Engineer: The binder covers a target helix and the strands and loops beside it. The target is a transposase IS200-like domain-containing protein from Verrucomicrobiota, with this sequence: MARPPKIPNLLRPDQDTIYFLTICVQDRIPILNNQAVWNACLQTILEFDRWHVFAFILMPDHVHALVAPYDRDHSVSDFSRWFKVGVRKKVKADWRWQEGSFDRLLRHDESASEKWEYMRHNPVRAGLVQEASDWPYQIGLHQ

The starting design is a 63-residue minibinder: SRENRERFVRLLKKAAFAVRLIREAEEKGESESSIEALLSVLVSLLRKAEAVLRKIIEEEAEQ

Predicted complex (target, then binder):
């Protein structure tokens, strides 16, 4: 019994290529956790229509995201670059992002919901809040 | 074109997401300025979707 081949869905993100992405402030300066930066992040990720953002969390000196392309012609580094530029423009930043980013493709045995649970508890592990639901700068999961 | 039709759908999906974020912000009691920022994004997405729709209509009128 043969498996059906994977067929790209041009109207939906590629479910098999979900990236876990981390983008850090240069020198890890903890300057991101405020409403202006959060609004800029939301506007930026919503404006980029070639990538789907399943989940996103803003930490004081970095962001994490679960993202997938609608079209495999676009690299995750293109998303990262566009994100960095977009956020800095909107807040008229006097700070800089670290060059590059860390990205990792989710393994076949990983689920987006399990990864999101890990991500959303980052503020608790960092001692910023007692409950993950108390962290204001998060969205997820979203299909 | 197919590309334009697909882009139109993606923009509408992002607009729906922006609506969800606005509802969540209201439930959390976030400030008026935060909600206004999200509304501005929603309007921008709808304007882009309209522009893409105009391109689709123009493409079909040229046939």
């Amino acid at each position: 019994m043969a498996r059906p081949p994977k067929i790209p869905n041009l109207l939906r993100p590629d479910q098999d290529t979900i990236y876990f992405l981390t983008i850090c402030v240069q020198d890890r300066i903890p300057i991101l956790n405020n409403q202006a930066v959060w609004n800029a992040c939301l506007q930026t990720i919503l404006e980029f229509d070639r990538w789907h953002v399943f989940a996103f969390i803003l930490m004081p000196d970095h962001v994490h995201a679960l993202v997938a392309p609608y079209d495999r012609d676009h690299s995750v580094s293109d998303f990262s670059r566009w994100f960095k530029v977009g956020v800095r423009k909107k807040v008229k930043a006097d700070w800089r992002w670290q060059e590059g980013s860390f990205d990792r493709l989710l393994r076949h045995d990983e689920s987006a919901s399990e990864k999101w649970e890990y991500m959303r508890h980052n503020p608790v592990r960092a001692g910023l809040v007692q409950e993950a639901s108390d962290w204001p700068y998060q969205i997820g999961l979203h299909q | 074109s197919r590309e334009n039709r697909e882009r139109f759908v993606r923009l509408l999906k992002k607009a729906a997401f922006a609506v969800r974020l606005i509802r969540e912000a209201e439930e959390k009691g976030e400030s008026e300025s935060s909600i206004e920022a999200l509304l501005s994004v929603l309007v921008s997405l709808l304007r882009k979707a309209e522009a893409v729709l105009r391109k689709i209509i123009e493409e079909e009128a040229e046939q």

How do they meet?

Analyst: Every structure and binding effect described here is predicted by computation, not measured. On binder helix 1, R7, R10 and L11 gather around target D49, while K14 hydrogen-bonds to the backbone of target I45, F48 and W51. Binder F17 lies against target L46, I139 and H142, and binder L21 against target L42. From helix 2, A37 and V41 cover target N39, Q43 and L46.

Engineer: Each step mutates the best design so far. What happens with E6N, K14I and L21T?

Analyst: Predicted binding is greatly reduced, and the binder cannot be placed reliably. On helix 1, E6 and L21 originally touch target L11 and L42. Isoleucine cannot make the lysine's hydrogen bonds to the target backbone, a plausible cause, though the mutations are not separated.

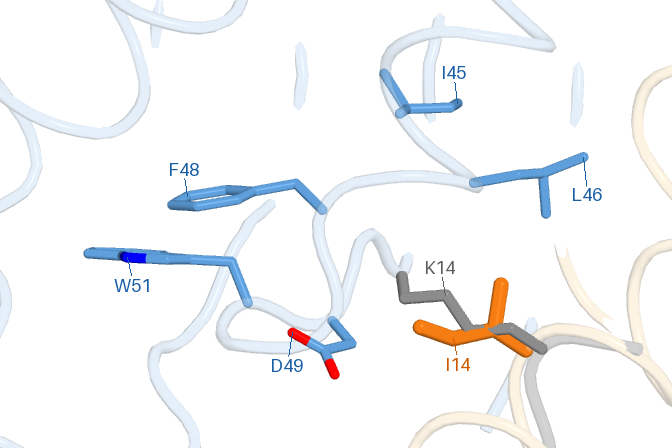
K14I overlaid on the earlier pose, with the old side chain gray, the new one orange, and target I45, L46, F48, D49 and W51 blue. In every panel, a dashed line is a polar contact in that particular model; the description keeps to bonds found in a majority of the models.

Engineer: What about F17H, A18W, L38W and K48V?

Analyst: They are expected to hurt badly, and no dependable pose emerges. Histidine puts a more polar ring where F17 meets hydrophobic target residues. Binder A18 and L38, one on each helix, only graze target L46 and L42, but tryptophans may be too bulky there.

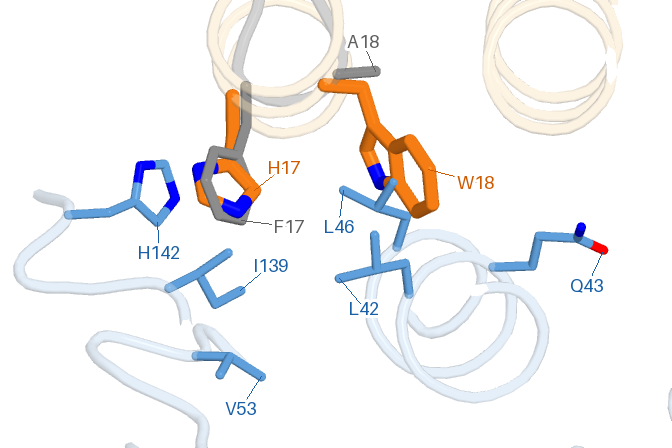
F17H and A18W overlaid on the earlier pose, near target L42, L46, I139 and H142.

Engineer: And L11I, K28F and E30S?

Analyst: That variant is less likely to bind, by the model. Beforehand, binder L11 rests on target D49, while K28 in helix 1 and E30 in the loop brush target P136 and Q35. The new placement is uncertain, and those modest contacts do not explain the decline.

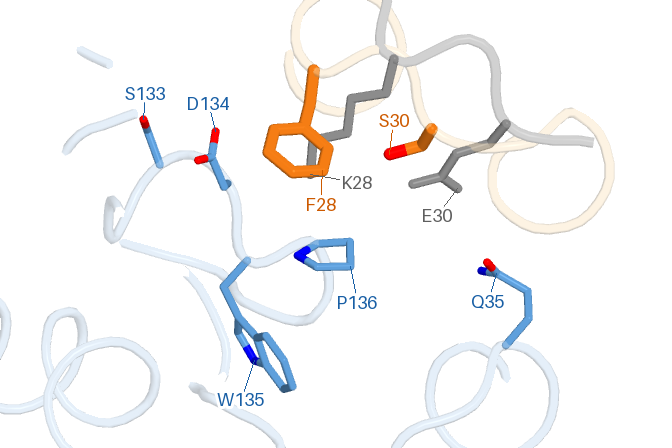
K28F and E30S near target Q35, W135 and P136.

Engineer: How do R10Q, F17S, S34L and L45E fare?

Analyst: They are predicted to impair binding severely, leaving the pose unresolved. Serine lacks the ring that covers target L46 and I139, and glutamine removes a positive charge near target D49. Either could matter, as could the two helix 2 mutations.

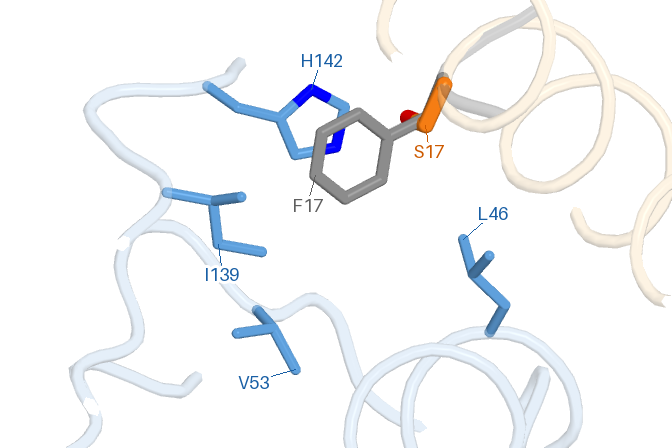
F17S overlaid on the earlier pose, with target L46, V53, I139 and H142.

Engineer: Suppose the mutations are L11T, K14I, S34E and L38R?

Analyst: Predicted binding falls sharply, with no trustworthy placement. The lysine that bonds to the target backbone is gone again, and L38R brings a charge near hydrophobic target L42. Suspicion of K14I grows, although it again has company.

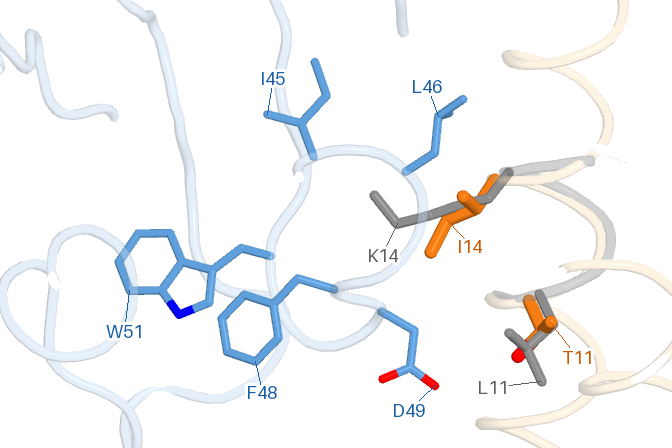
K14I and L11T overlaid on the earlier pose, with target I45, F48, D49 and W51.

Engineer: What do A16D, R23K, I35V and S40E do?

Analyst: They are predicted to improve binding greatly, and all are carried forward. These positions, two on each helix, make no steady target contact before or after. Elsewhere, binder R10 gains a salt bridge with target D49 and settles against it. The benefit may be indirect, but the contacts do not show how it arises.

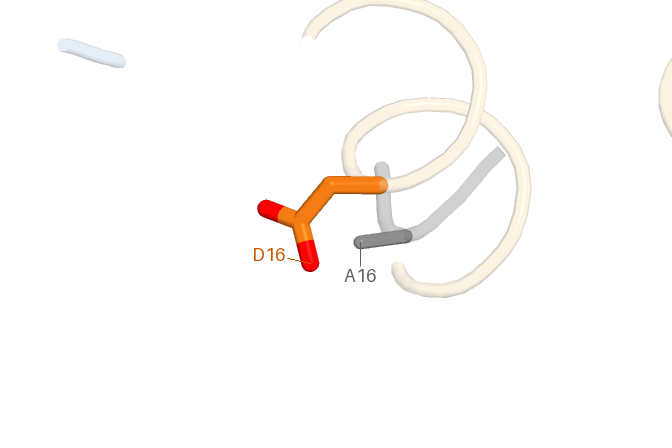
A16D, with no target residue close enough to draw.

Engineer: On that design, what about K14E, L38M and L45A?

Analyst: The variant is far less likely to bind, by the model, and its pose is uncertain. Backbone carbonyls suit lysine's positive, hydrogen-bond-donating tip, so glutamate is probably a poor match for that site. The helix 2 mutations also alter a contact with target L42 and a faint one with target L46.

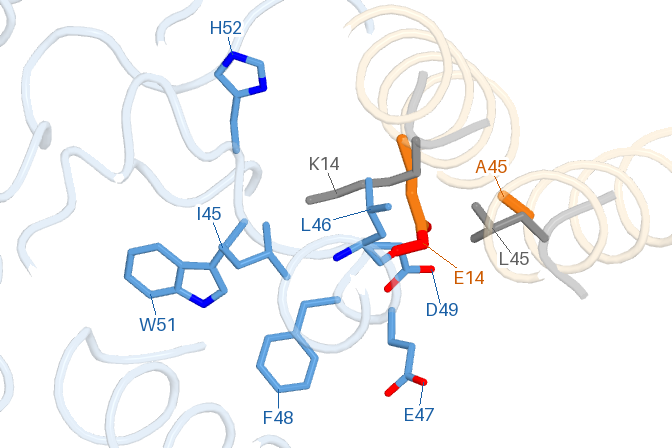
K14E and L45A with target I45, L46, F48, D49 and W51.

Engineer: And R7D, L12I, A18Y and L21Y?

Analyst: These are expected to hurt greatly, with no reliable pose. R7D replaces a salt bridge to target D49 with a like charge. Binder A18 and L21 both sit against target L46 in the best design so far, so tyrosines may crowd that patch.

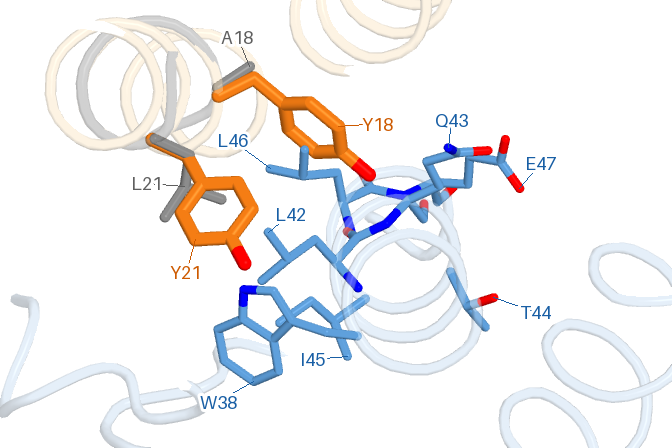
L21Y and A18Y overlaid on the earlier pose, near target W38, L42 and L46.

Engineer: What comes of R20F, S31P and K48R?

Analyst: Predicted binding is improved, making this the best design so far. Binder F20 loses arginine's hydrogen bond to target H142 but stays against it, and P31 in the loop gains contact with target Q35. On helix 2, R48 bonds to the backbone of target E47 and forms a salt bridge with target D49, where lysine has no steady contact. Binder S33 and A37 also engage target N39. The credit cannot be divided.

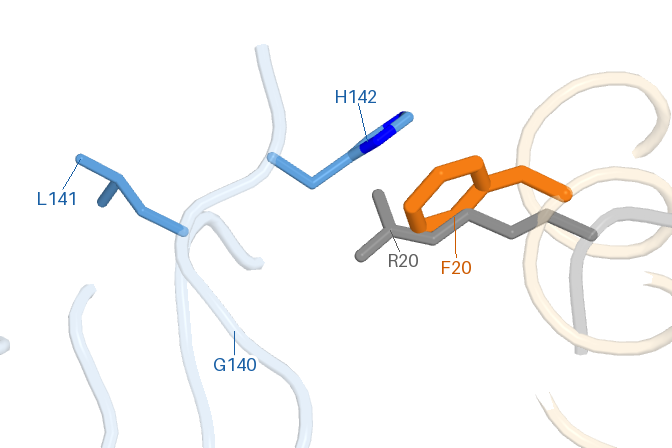
R20F beside target G140, L141 and H142.

Engineer: How about E6K, L11F, E40R and R48H?

Analyst: This step is predicted to impair binding heavily. Binder H48 loses both of arginine's links, and R40 loses glutamate's hydrogen bond to target Q43. Binder F11 only skims target D49, and position 6 moves from target L11 to target L10. Hydrogen bonds from binder R10 and S33 also disappear, and new contacts from binder D16 and F17 apparently do not compensate.

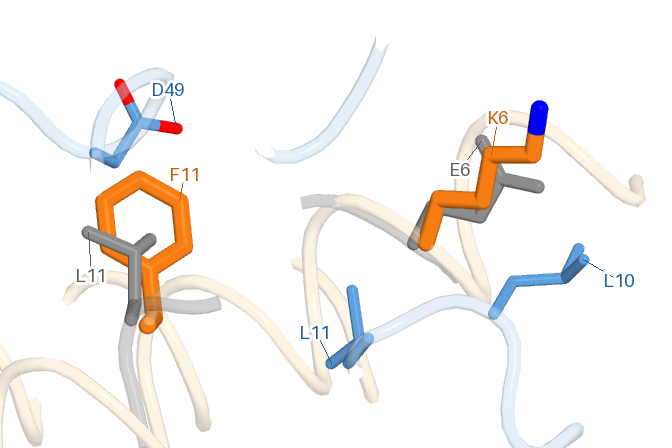
E6K and L11F with target L10, L11 and D49.

Engineer: What about E6G, V9A, E30R and S34E?

Analyst: They are expected to help, and they are kept. In the loop, R30 bonds to target Q35 and lies against target P136, which the glutamate hardly reaches. Binder S34 bonds to target Q35 and N39, whereas E34 bonds to target Q35 and W38 and touches target L42. Binder A9 takes over contact with target L11 from position 6, while binder K13 loses its bond to that residue's backbone. Longer reach around the loop may explain the gain.

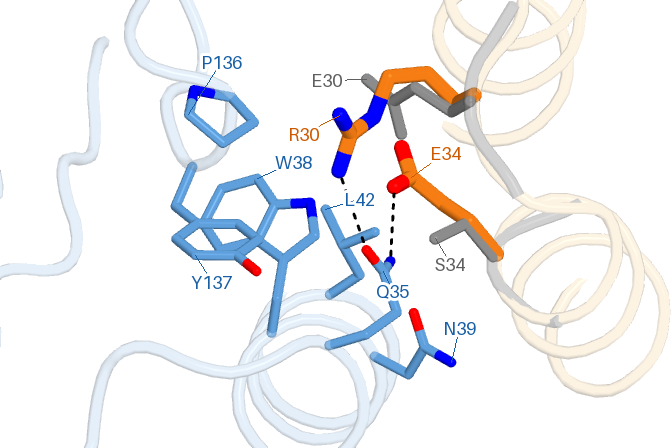
S34E and E30R with target Q35, W38, N39, L42 and P136.

Engineer: And F20Y, L21F and E34N?

Analyst: By the model, the result is much less likely to bind. The new rings keep their predecessors' partners, but the shorter N34 loses the hydrogen bonds to target Q35 and W38. Binder F17 also leaves target L46 and I139, and binder A18 leaves target L46, perhaps displaced by the bulkier F21.

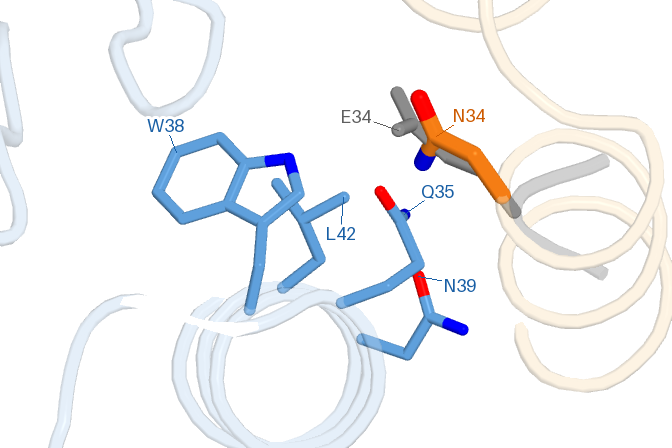
E34N with target Q35, W38, N39 and L42.

Engineer: How does a step with A9N, L11F, F20L and E34K turn out?

Analyst: Predicted binding is strongly reduced, and no pose is convincing. E34K reverses the charge of a side chain that bonds to target Q35 and W38, and lysine cannot accept hydrogen bonds as glutamate does. The helix 1 mutations, at contacts with target L11, D49 and H142, may contribute.

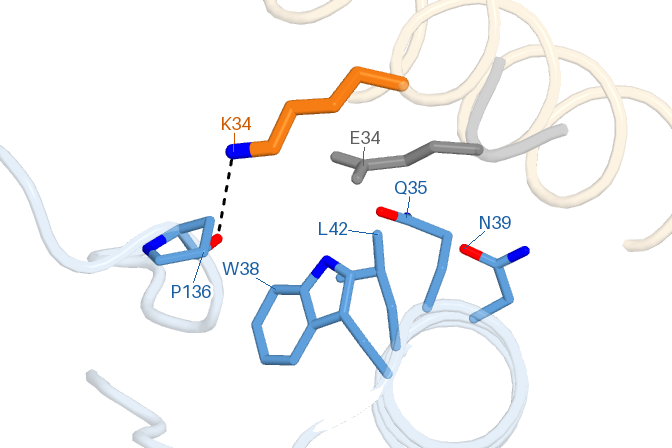
E34K near target Q35, W38, N39 and L42.

Engineer: What follows from F17Y, R30Q, P31S and R48K?

Analyst: They are expected to hurt a great deal. Binder Y17 keeps target L46 but loses target I139 and H142, suggesting that the added hydroxyl fits poorly. Both loop positions lose their contacts, and binder E34 loses its bond to target Q35. Binder K48 only grazes target E47, so positive charge alone seems unable to reproduce arginine's links.

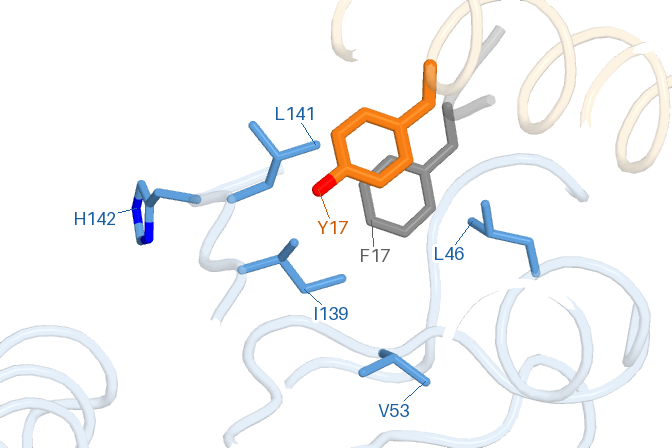
F17Y with target L46, V53, I139 and H142.

Engineer: And L11M, K13L, F20N and L21V?

Analyst: These helix 1 mutations are predicted to impair binding. Methionine preserves the contact with target D49, but L13 loses lysine's bond to the backbone of target Q143. Binder N20 leaves target H142, and the smaller V21 keeps target I139 but not target L46. Binder A18 loses that leucine too, and binder R10 its salt bridge. Thinner hydrophobic coverage may be part of the cost.

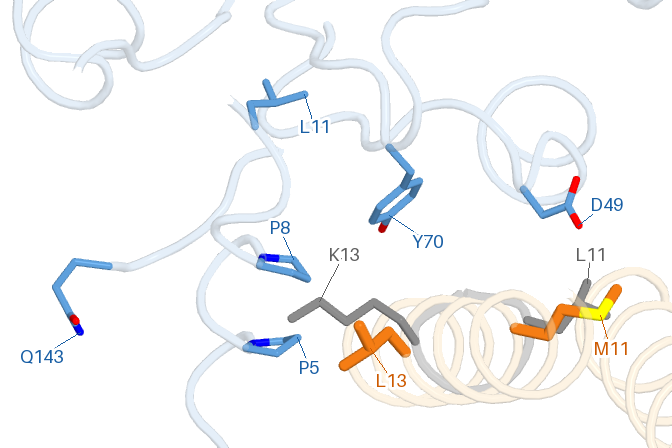
K13L and L11M near target L11, D49, Y70 and Q143.

Engineer: What about G6V, L21P and E40A?

Analyst: Predicted binding drops steeply, and the pose shifts. Binder P21 loses target L46, and A40 cannot keep the hydrogen bond to target Q43. Binder V6 and R10 reach target L10, but the binder loses R10's salt bridge, K14's bond to target I45 and F17's contact with target H142. Proline may distort helix 1, which would explain such widespread changes.

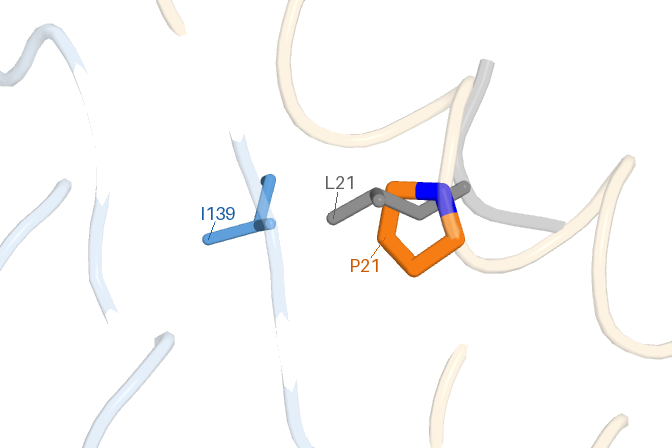
L21P near target I139, with the old binder overlaid on the new pose.

Engineer: How do A9Q, R10Y and A37L fare?

Analyst: The design becomes less likely to bind, by the model. Binder Y10 touches target R50, Y70 and D71, with hydrogen bonds to the latter two, but gives up arginine's links to target D49. Binder Q9 loses target L11. Binder L37 still meets target N39 and Q43, yet its neighbours S33 and E40 lose their hydrogen bonds to them, possibly through crowding.

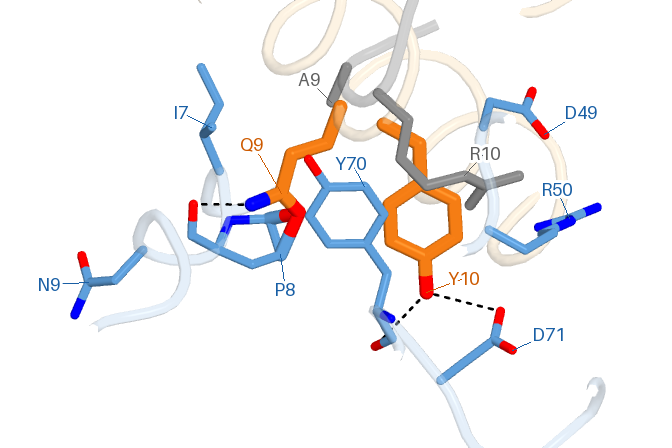
R10Y and A9Q near target D49, R50, Y70 and D71.

Engineer: And K13G, L38V and V41A?

Analyst: Predicted binding is essentially unchanged, and the mutations are not kept. Glycine loses the bond to target Q143. On helix 2, V38 still touches target L42, and A41 retains target Q43 and L46 while losing target E47. Those lost contacts appear dispensable, at least in this combination.

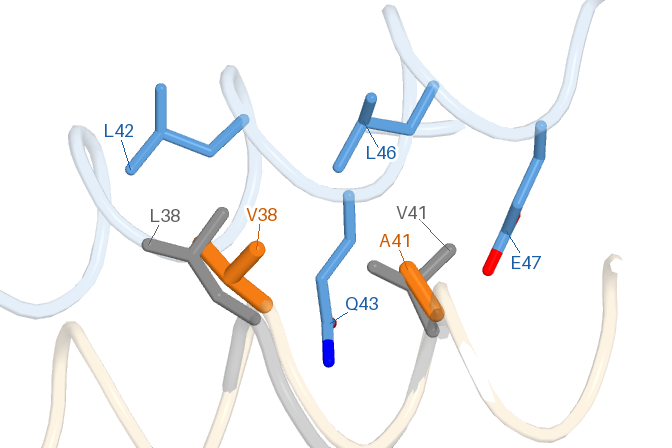
V41A and L38V with target L42, Q43, L46 and E47.

Engineer: Which design is best overall?

Analyst: The one combining A16D, R23K, I35V and S40E with R20F, S31P and K48R, and then E6G, V9A, E30R and S34E. By the model, it has a confident interface and is far more likely to bind than the starting design. Its sequence is: SRENRGRFARLLKKADFAVFLIKEAEEKGRPESEVEALLEVLVSLLRRAEAVLRKIIEEEAEQ

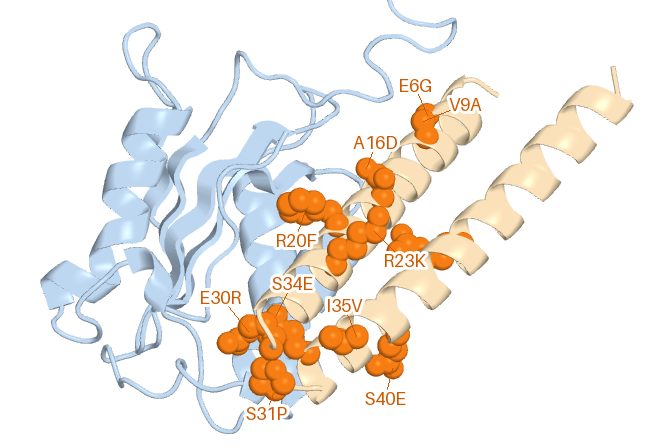
The final complex, with the target pale blue, the binder pale orange and side chains that differ from the start as orange spheres.

Engineer: So what does this target want from a binder?

Analyst: Because the mutations come in groups, each preference is an inference. The predictions favor lysine at binder position 14, bonding to the backbone of target I45, F48 and W51, and arginines at binder positions 10 and 48, pairing with target D49. They favor a closely fitted hydrophobic patch of binder F17, A18 and L21 over target L46 and I139, with binder F20 beside target H142. Along the target helix, they favor hydrogen bonds from binder R30, S33, E34 and E40 to target Q35, W38, N39 and Q43, with a small side chain at binder position 37.

Binder positions 13, 38 and 41 appear to tolerate smaller residues. The predictions argue against replacing binder K14, placing negative charge near target D49, or shortening or reversing the charge of binder E34 and E40. In the binder's hydrophobic patch, they disfavor added polarity at 17, large rings at 18 and 21, and proline within the helix.